The surface that the binder covered was mostly helical, a strip of nonpolar and amide side chains with acidic residues around it. It belonged to a PadR family transcriptional regulator from Bacillota, and the binder was a minibinder of 65 residues. All structures here were generated by modelling, and their effects on binding were predicted rather than measured.

Target sequence: MDGHDARKPNAPCVQGRMAKFMEPCLLLLLRGQRSHGYELMERLGDLGFEGTSSDMATLYRTLRQLEDDGMVLSEWEEGSQGPKKRVYELTEDGLILLENWALVIKENRDRLARFLVKYEQ

Starting binder: MVEELIKKYGEGLSEEDIELIRRLAPYMSEPALKQFILSWRNGRTKLFKYWKREAEAFLEEIESQ

Predicted complex (target, then binder):
């Protein structure tokens, strides 16, 4: 059943922040490089987003939302022998959004660092 | 700090958007809040709308819980 008391409190500040990091990570992976969706999923694993098998649906939903917002563009890649694949790339607004995310992520990193300094005292 | 940012960079913002920014200010650093307001000042309409939607969703979640 869905009684979540024992599961909700395990590292919520870290897990909550990690759950919100797919968007900035996708923006980062698209900086300077066009990619299609399952290539992006592999590269997310390299950034430490391993361990959930359901992330492809979340990935494509996030990319669609970013495109609707004007932060990424996509087009069908022409293939002579296979099904078409969507290729994604960052827009100028998407790059600025990534820079804004980097500022927020740095602030979060500094907050967590201050916590550990106090913990280790 | 938020009133100075609005005065300096917020020309033309609607009263609704100003109030949203004020409600958001306790939860954001000054540099991050400045980036939100600057997206308006610099004419980044899609980016400003993105931040506005994110701010509204954030405030709704914390104020409802």
């Amino acid at each position: 059943m869905d009684g979540h008391d024992a599961r909700k409190p395990n590292a919520p500040c870290v897990q909550g922040r990690m759950a919100k990091f797919m968007e900035p990570c996708l923006l980062l992976l698209l900086r300077g490089q066009r990619s299609h969706g399952y290539e992006l999923m592999e590269r997310l694993g390299d950034l430490g987003f391993e361990g959930t098998s359901s992330d492809m649906a979340t990935l494509y939903r996030t990319l669609r939302q970013l495109e609707d917002d004007g932060m990424v563009l996509s087009e069908w890649e022409e293939g002579s022998q296979g099904p078409k694949k969507r290729v994604y790339e960052l827009t100028e607004d998407g790059l600025i959004l990534l820079e804004n995310w980097a500022l927020v992520i740095k602030e979060n990193r500094d907050r967590l660092a201050r916590f550990l300094v106090k913990y280790e005292q | 700090m938020v009133e100075e940012l609005i005065k300096k960079y917020g020309e033309g913002l609607s009263e609704e958007d100003i109030e949203l920014i004020r409600r958001l200010a306790p939860y954001m650093s000054e540099p991050a809040l400045k980036q939100f307001i600057l997206s308006w000042r610099n004419g980044r309409t899609k980016l400003f709308k993105y931040w506005k939607r994110e701010a509204e969703a954030f405030l709704e979640e914390i104020e409802s819980q």

At the start, binder Leu47 lay against target Met71, Ile96 and Leu97, and binder Gln35 and Trp51 both met target Asn100. Binder Arg44 formed salt bridges with target Glu92 and Asp93, as did binder Arg53 with target Asp69, while binder Tyr50 hydrogen-bonded to target Glu23.

The first mutant combined A32W, Q35F and W51F, a change that seemed to help predicted binding greatly. In the binder's third helix, Phe35 spread across target Ile96, Glu99, Asn100 and Leu103, and Trp32 made a hydrogen bond to target Asn100 that alanine had lacked. In the fourth helix, Phe51 kept target Asn100 and added Leu97 as the binder shifted. Phenyl rings plausibly suited these aliphatic neighbours, though no edit could be credited alone. All three were carried forward.

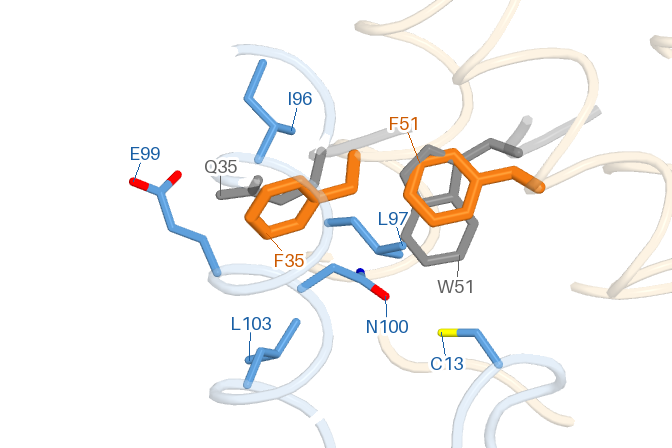
Q35F and W51F, with old side chains in gray, new ones in orange, and target residues including Ile96, Leu97, Asn100 and Leu103 in blue. Throughout, dashed lines are the polar contacts of just the one model drawn; the text goes by what most predictions agree on, which may be fewer bonds.

In the calculations, M28V, F51V and R53H appeared to compromise binding severely. Binder Val51 only grazed target Leu97, His53 lost the salt bridge to target Asp69, and position 28 had no lasting contact either way. Valine was probably too short to replace the ring, and histidine is shorter than arginine and mostly uncharged.

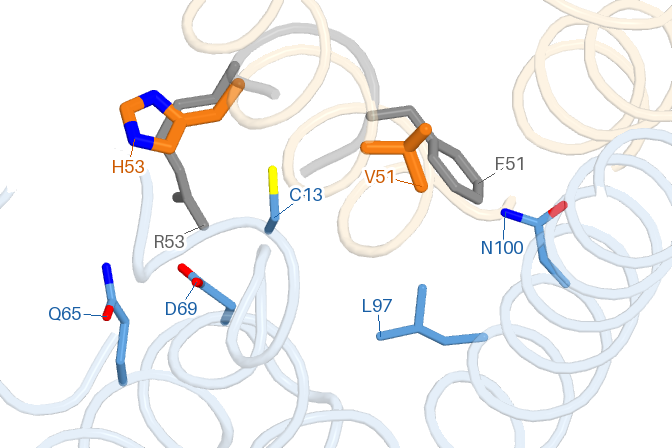
F51V and R53H near target Asp69, Leu97 and Asn100.

With P31H, W40H and A55G, predicted engagement with the target remained about steady. Binder His31 rested on target Leu103 as proline had, and positions 40 and 55 made no lasting contact. Hydrogen bonds from binder Ser29 to target Glu107 and binder Trp32 to target Asn100 disappeared, suggesting that neither was essential. The edits were not kept.

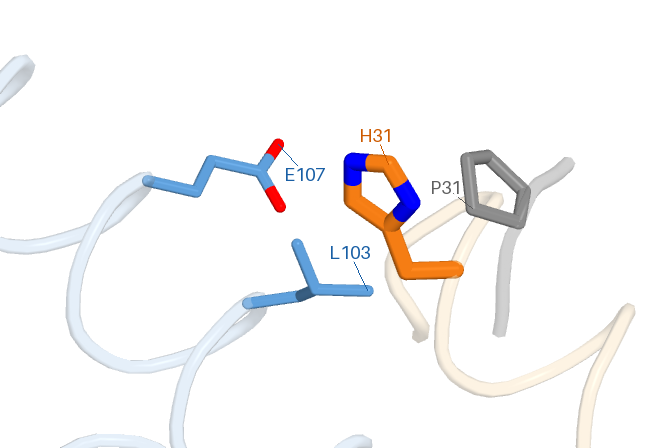
P31H beside target Leu103 and Glu107.

The mutant carrying M28A, R44M and F58Y registered a large drop in predicted affinity. Binder Met44, in a loop, still touched target Ile96 but could not pair with Glu92 and Asp93, while the ring at binder position 58 moved from target Pro9 to Lys8. Losing a positive charge beside two acids was the likeliest cost.

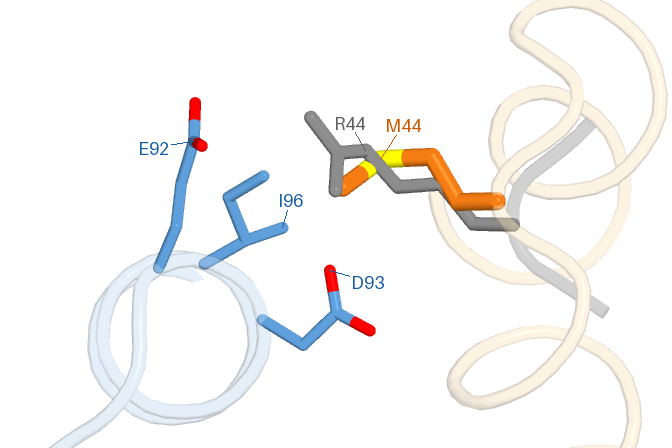
R44M beside target Glu92, Asp93 and Ile96.

The computed effect of P31Y, F35Y and I62V on binding was negative. Binder Tyr35 held target Ile96 and Asn100 but gave up Glu99 and Leu103, and binder Tyr31 left target Leu103 for Met1. New contacts near the target's amino terminus apparently did not make up for uncovering that leucine.

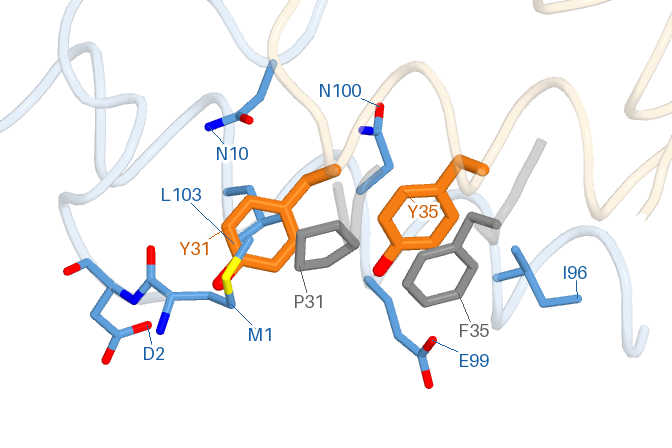
F35Y and P31Y with target Met1, Ile96, Asn100 and Leu103.

If F35K, Y50F and R53K were made, the binder was expected to bind far worse. No reliable placement emerged, so new contacts could not be read. The edits removed the binder's ring over target Ile96 and Leu103 and its hydroxyl near target Glu23, either of which may have mattered.

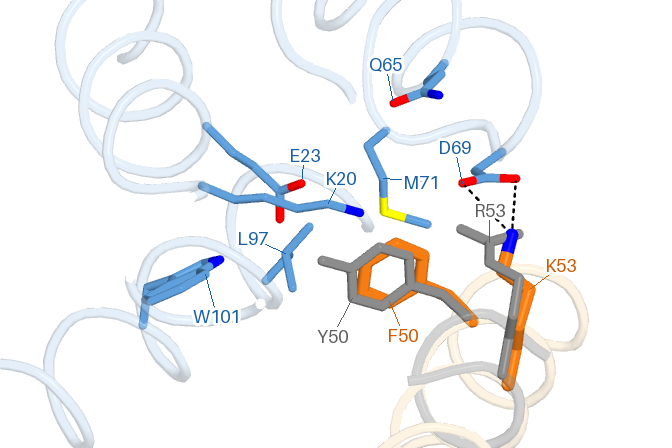
Y50F and R53K near target Glu23, Asp69, Met71 and Leu97.

The Y27V, A55G and I62Q change seemed to help predicted binding. Binder Tyr27, in a loop, had brushed target Asn10, whereas none of the new residues held a steady contact, and the hydrogen bonds from binder Ser29 and Trp32 were lost. The contacts did not explain the gain. This mutant became the best design so far, and its edits were carried forward.

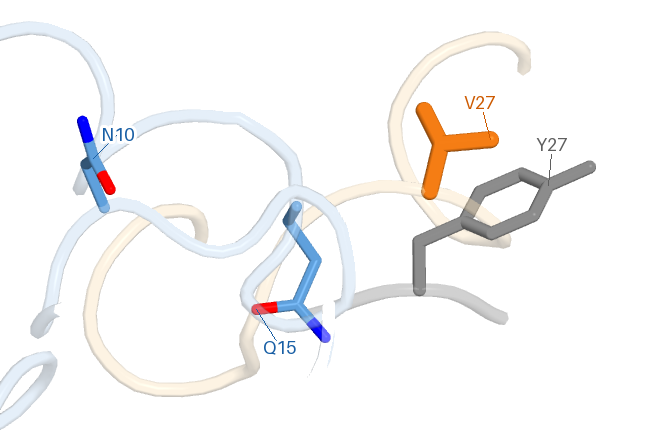
Y27V with target Asn10 and Gln15.

As modelled, Y50L, R53K and F58L appeared to weaken binding greatly against the best design so far. Binder Leu50 still lay against target Asp69 and Leu97 but could not hydrogen-bond to Glu23, while Lys53 preserved the bridge to target Asp69. The binder shifted, and its Glu54 left a salt bridge with target Lys20 to approach target Glu23. Lost polar pairings and repulsion between the acids probably both contributed.

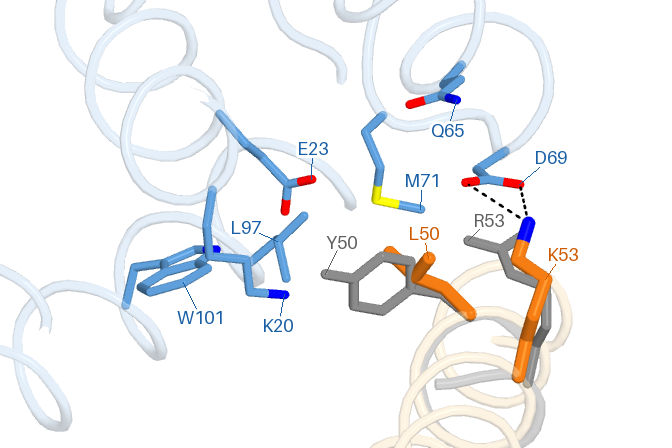
Y50L and R53K among target Lys20, Glu23, Asp69 and Leu97.

For the F51A, R53F and E54V mutant, predicted engagement faded sharply, and the binder could not be placed with confidence. In the parent, these binder positions had met target Asn100, Asp69 and Lys20, respectively. Stripping a ring and both complementary charges from one helix likely left too little to anchor it.

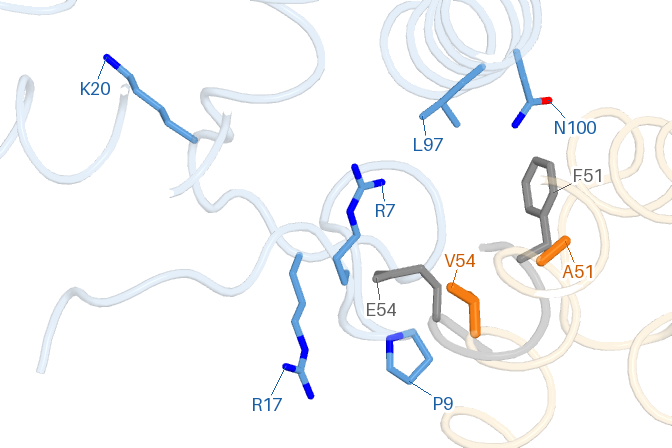
E54V and F51A near target Lys20, Leu97 and Asn100.

The combination of P31S, R44K and L47F came back with much lower predicted affinity and no dependable bound structure. Binder Pro31 had covered target Leu103 and Glu107, and Leu47 had fitted against target Met71 and Ile96. Serine offers less nonpolar surface, and phenylalanine may have crowded the leucine's site, though the lysine could also have contributed.

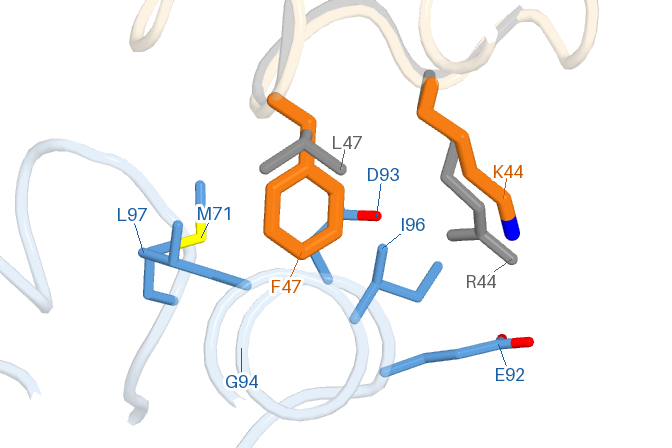
L47F and R44K, laid onto the earlier design's pose, near target Met71, Glu92, Asp93 and Ile96.

The predicted effect of E30Y, Y50D and F51Y was strongly negative, and the binder's position was left uncertain. Binder Tyr50 had lain against target Glu23 and Asp69, so an aspartate there would presumably have been repelled, besides losing the ring's contact with target Leu97.

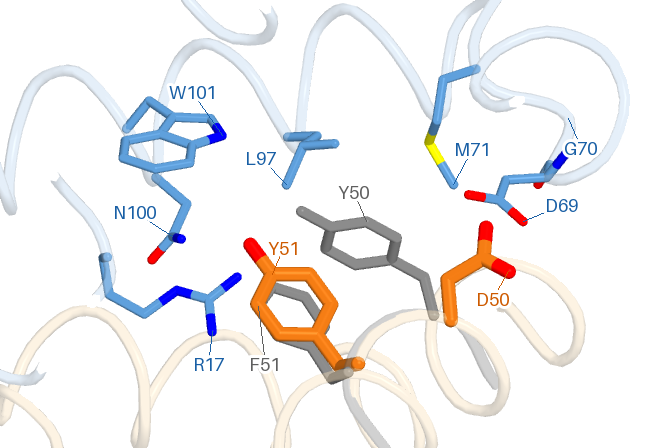
Y50D and F51Y, overlaid on the earlier pose, with target Asp69, Met71, Leu97 and Asn100.

With V27T, Y50L and E54Q made, the binder was expected to hold the target far less well. Binder Leu50 again lacked the hydrogen bond to target Glu23, Gln54 lost the salt bridge to target Lys20, and Thr27 made no lasting contact. Leucine still packed against the target, which suggested that nonpolar contact alone was insufficient here.

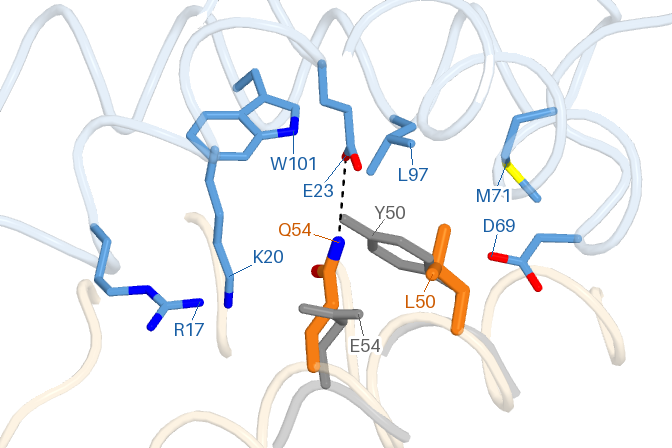
Y50L and E54Q near target Lys20, Glu23, Asp69 and Leu97.

The R44K, E54D and F58I change seemed to hurt predicted binding badly, although every charge was conserved. Binder Lys44 kept the bridges to target Glu92 and Asp93 but lost contact with Ile96. Binder Asp54 no longer paired with target Lys20, and Ile58 only skimmed target Ala6. Side-chain shape and reach thus appeared to matter alongside charge.

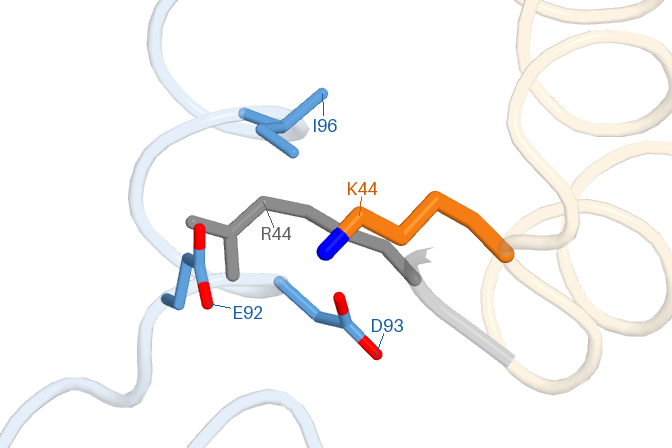
R44K beside target Glu92, Asp93 and Ile96.

By the same calculations, R44D, K46Q and L47F appeared to impair binding severely, yielding no trustworthy complex. Binder Asp44 would have faced target Glu92 and Asp93 with a like charge, and Gln46 removed a positive charge that had hovered near target Asp69 and Asp93. Repulsion was a reasonable explanation, perhaps compounded by bulk at binder position 47.

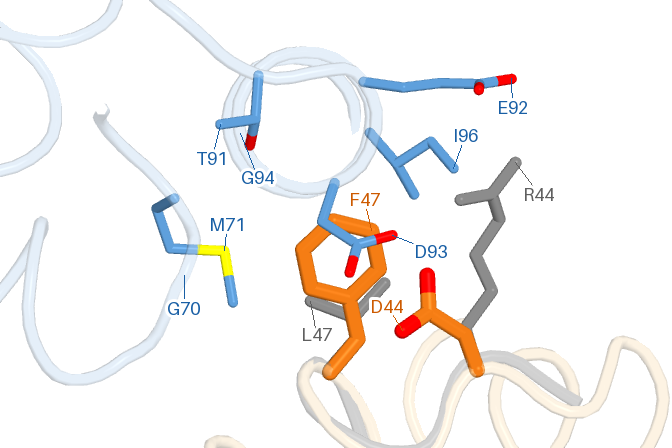
L47F and R44D, superposed on the earlier pose, with target Met71, Glu92, Asp93 and Ile96.

The V27I, R53M and E54D mutant's modelled engagement fell steeply, with no settled arrangement to inspect. Binder Arg53 and Glu54 had bridged to target Asp69 and Lys20. Methionine cannot make the first pairing, and aspartate was possibly too short for the second.

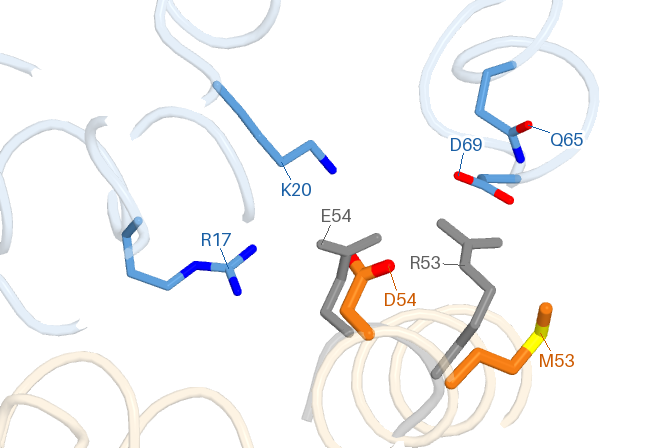
E54D and R53M, placed on the earlier pose, near target Lys20 and Asp69.

For F35Q, L47F and R53I, predicted affinity was far down, and no convincing docking was found. Binder position 35 reverted to glutamine, which had originally reached only target Asn100, while isoleucine could not pair with target Asp69. With binder Leu47 also replaced, both packing and charge pairing probably suffered.

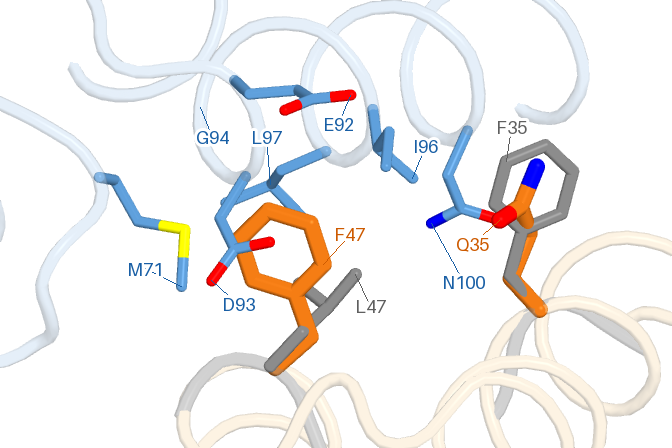
F35Q and L47F, laid onto the earlier pose, with target Met71, Ile96, Leu97 and Asn100.

The effect of V27A, W32L and R53Y on computed binding was heavily negative, again without a reliable placement. In the parent, binder Val27 had no steady contact and Trp32 only brushed target Asn100 and Val104. The loss of binder Arg53's salt bridge was therefore the leading suspect.

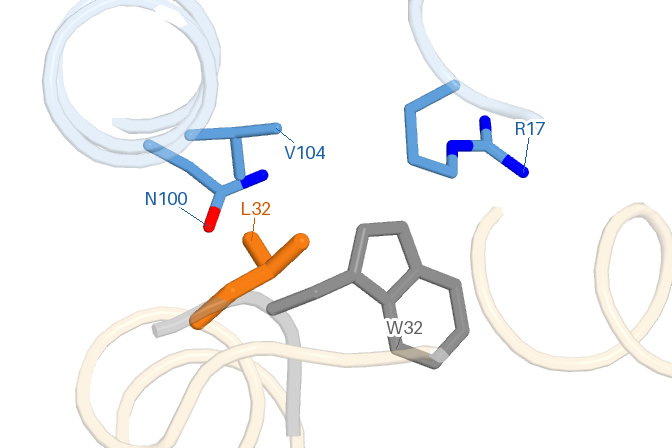
W32L, overlaid on the earlier pose, near target Asn100 and Val104.

If R44I, K46S and F51L were made, the binder was predicted to bind much more weakly. Its position could not be established, but the edits removed positive charges near target Asp93 and the ring that had covered target Asn100, likely weakening both patches.

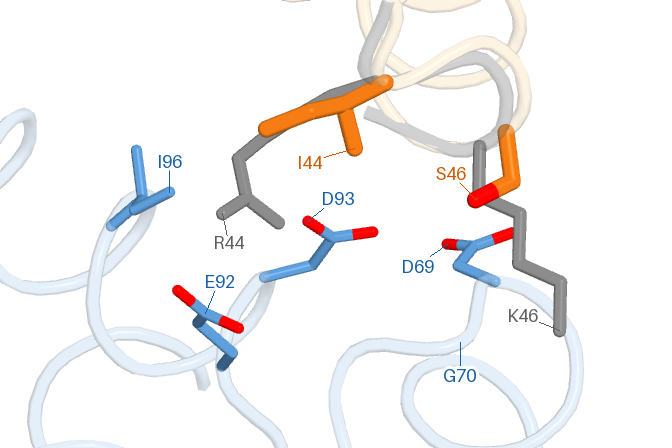
R44I and K46S, superposed on the earlier pose, near target Asp69, Glu92, Asp93 and Ile96.

The best design overall carried Y27V, A32W, Q35F, W51F, A55G and I62Q. It was predicted to bind far better than the start, through a confidently modelled interface.

Final binder: MVEELIKKYGEGLSEEDIELIRRLAPVMSEPWLKFFILSWRNGRTKLFKYFKREGEAFLEEQESQ

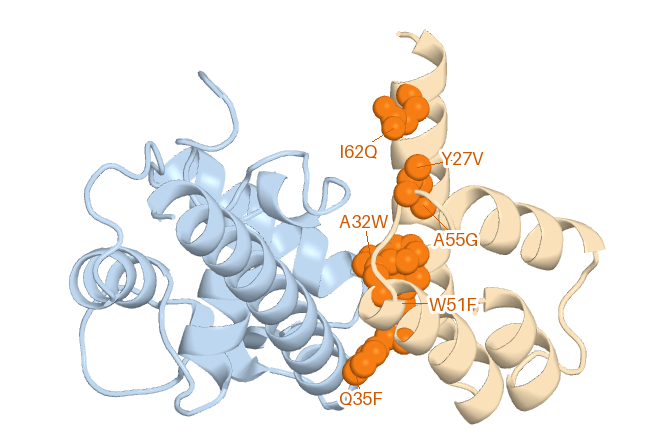
The whole final complex, with the target in pale blue, the binder in pale orange, and side chains that differ from the start as orange spheres.

The predictions favored a fitted nonpolar centre: binder Phe35 across target Ile96, Glu99, Asn100 and Leu103, binder Phe51 on target Asn100, and binder Leu47 against target Met71 and Ile96. Binder Pro31 covered target Leu103, where histidine also seemed tolerated. Around this centre they favored long polar side chains, with binder Arg44 meeting target Glu92 and Asp93, Tyr50 meeting target Glu23, Arg53 meeting target Asp69, and Glu54 meeting target Lys20.

They disfavored binders that neutralized or shortened those charged side chains, set an acid at position 44 or 50, dropped the hydroxyl of Tyr50, enlarged Leu47, or traded Phe35 or Phe51 for smaller or more polar residues. Because the edits came in groups, each preference remained an inference.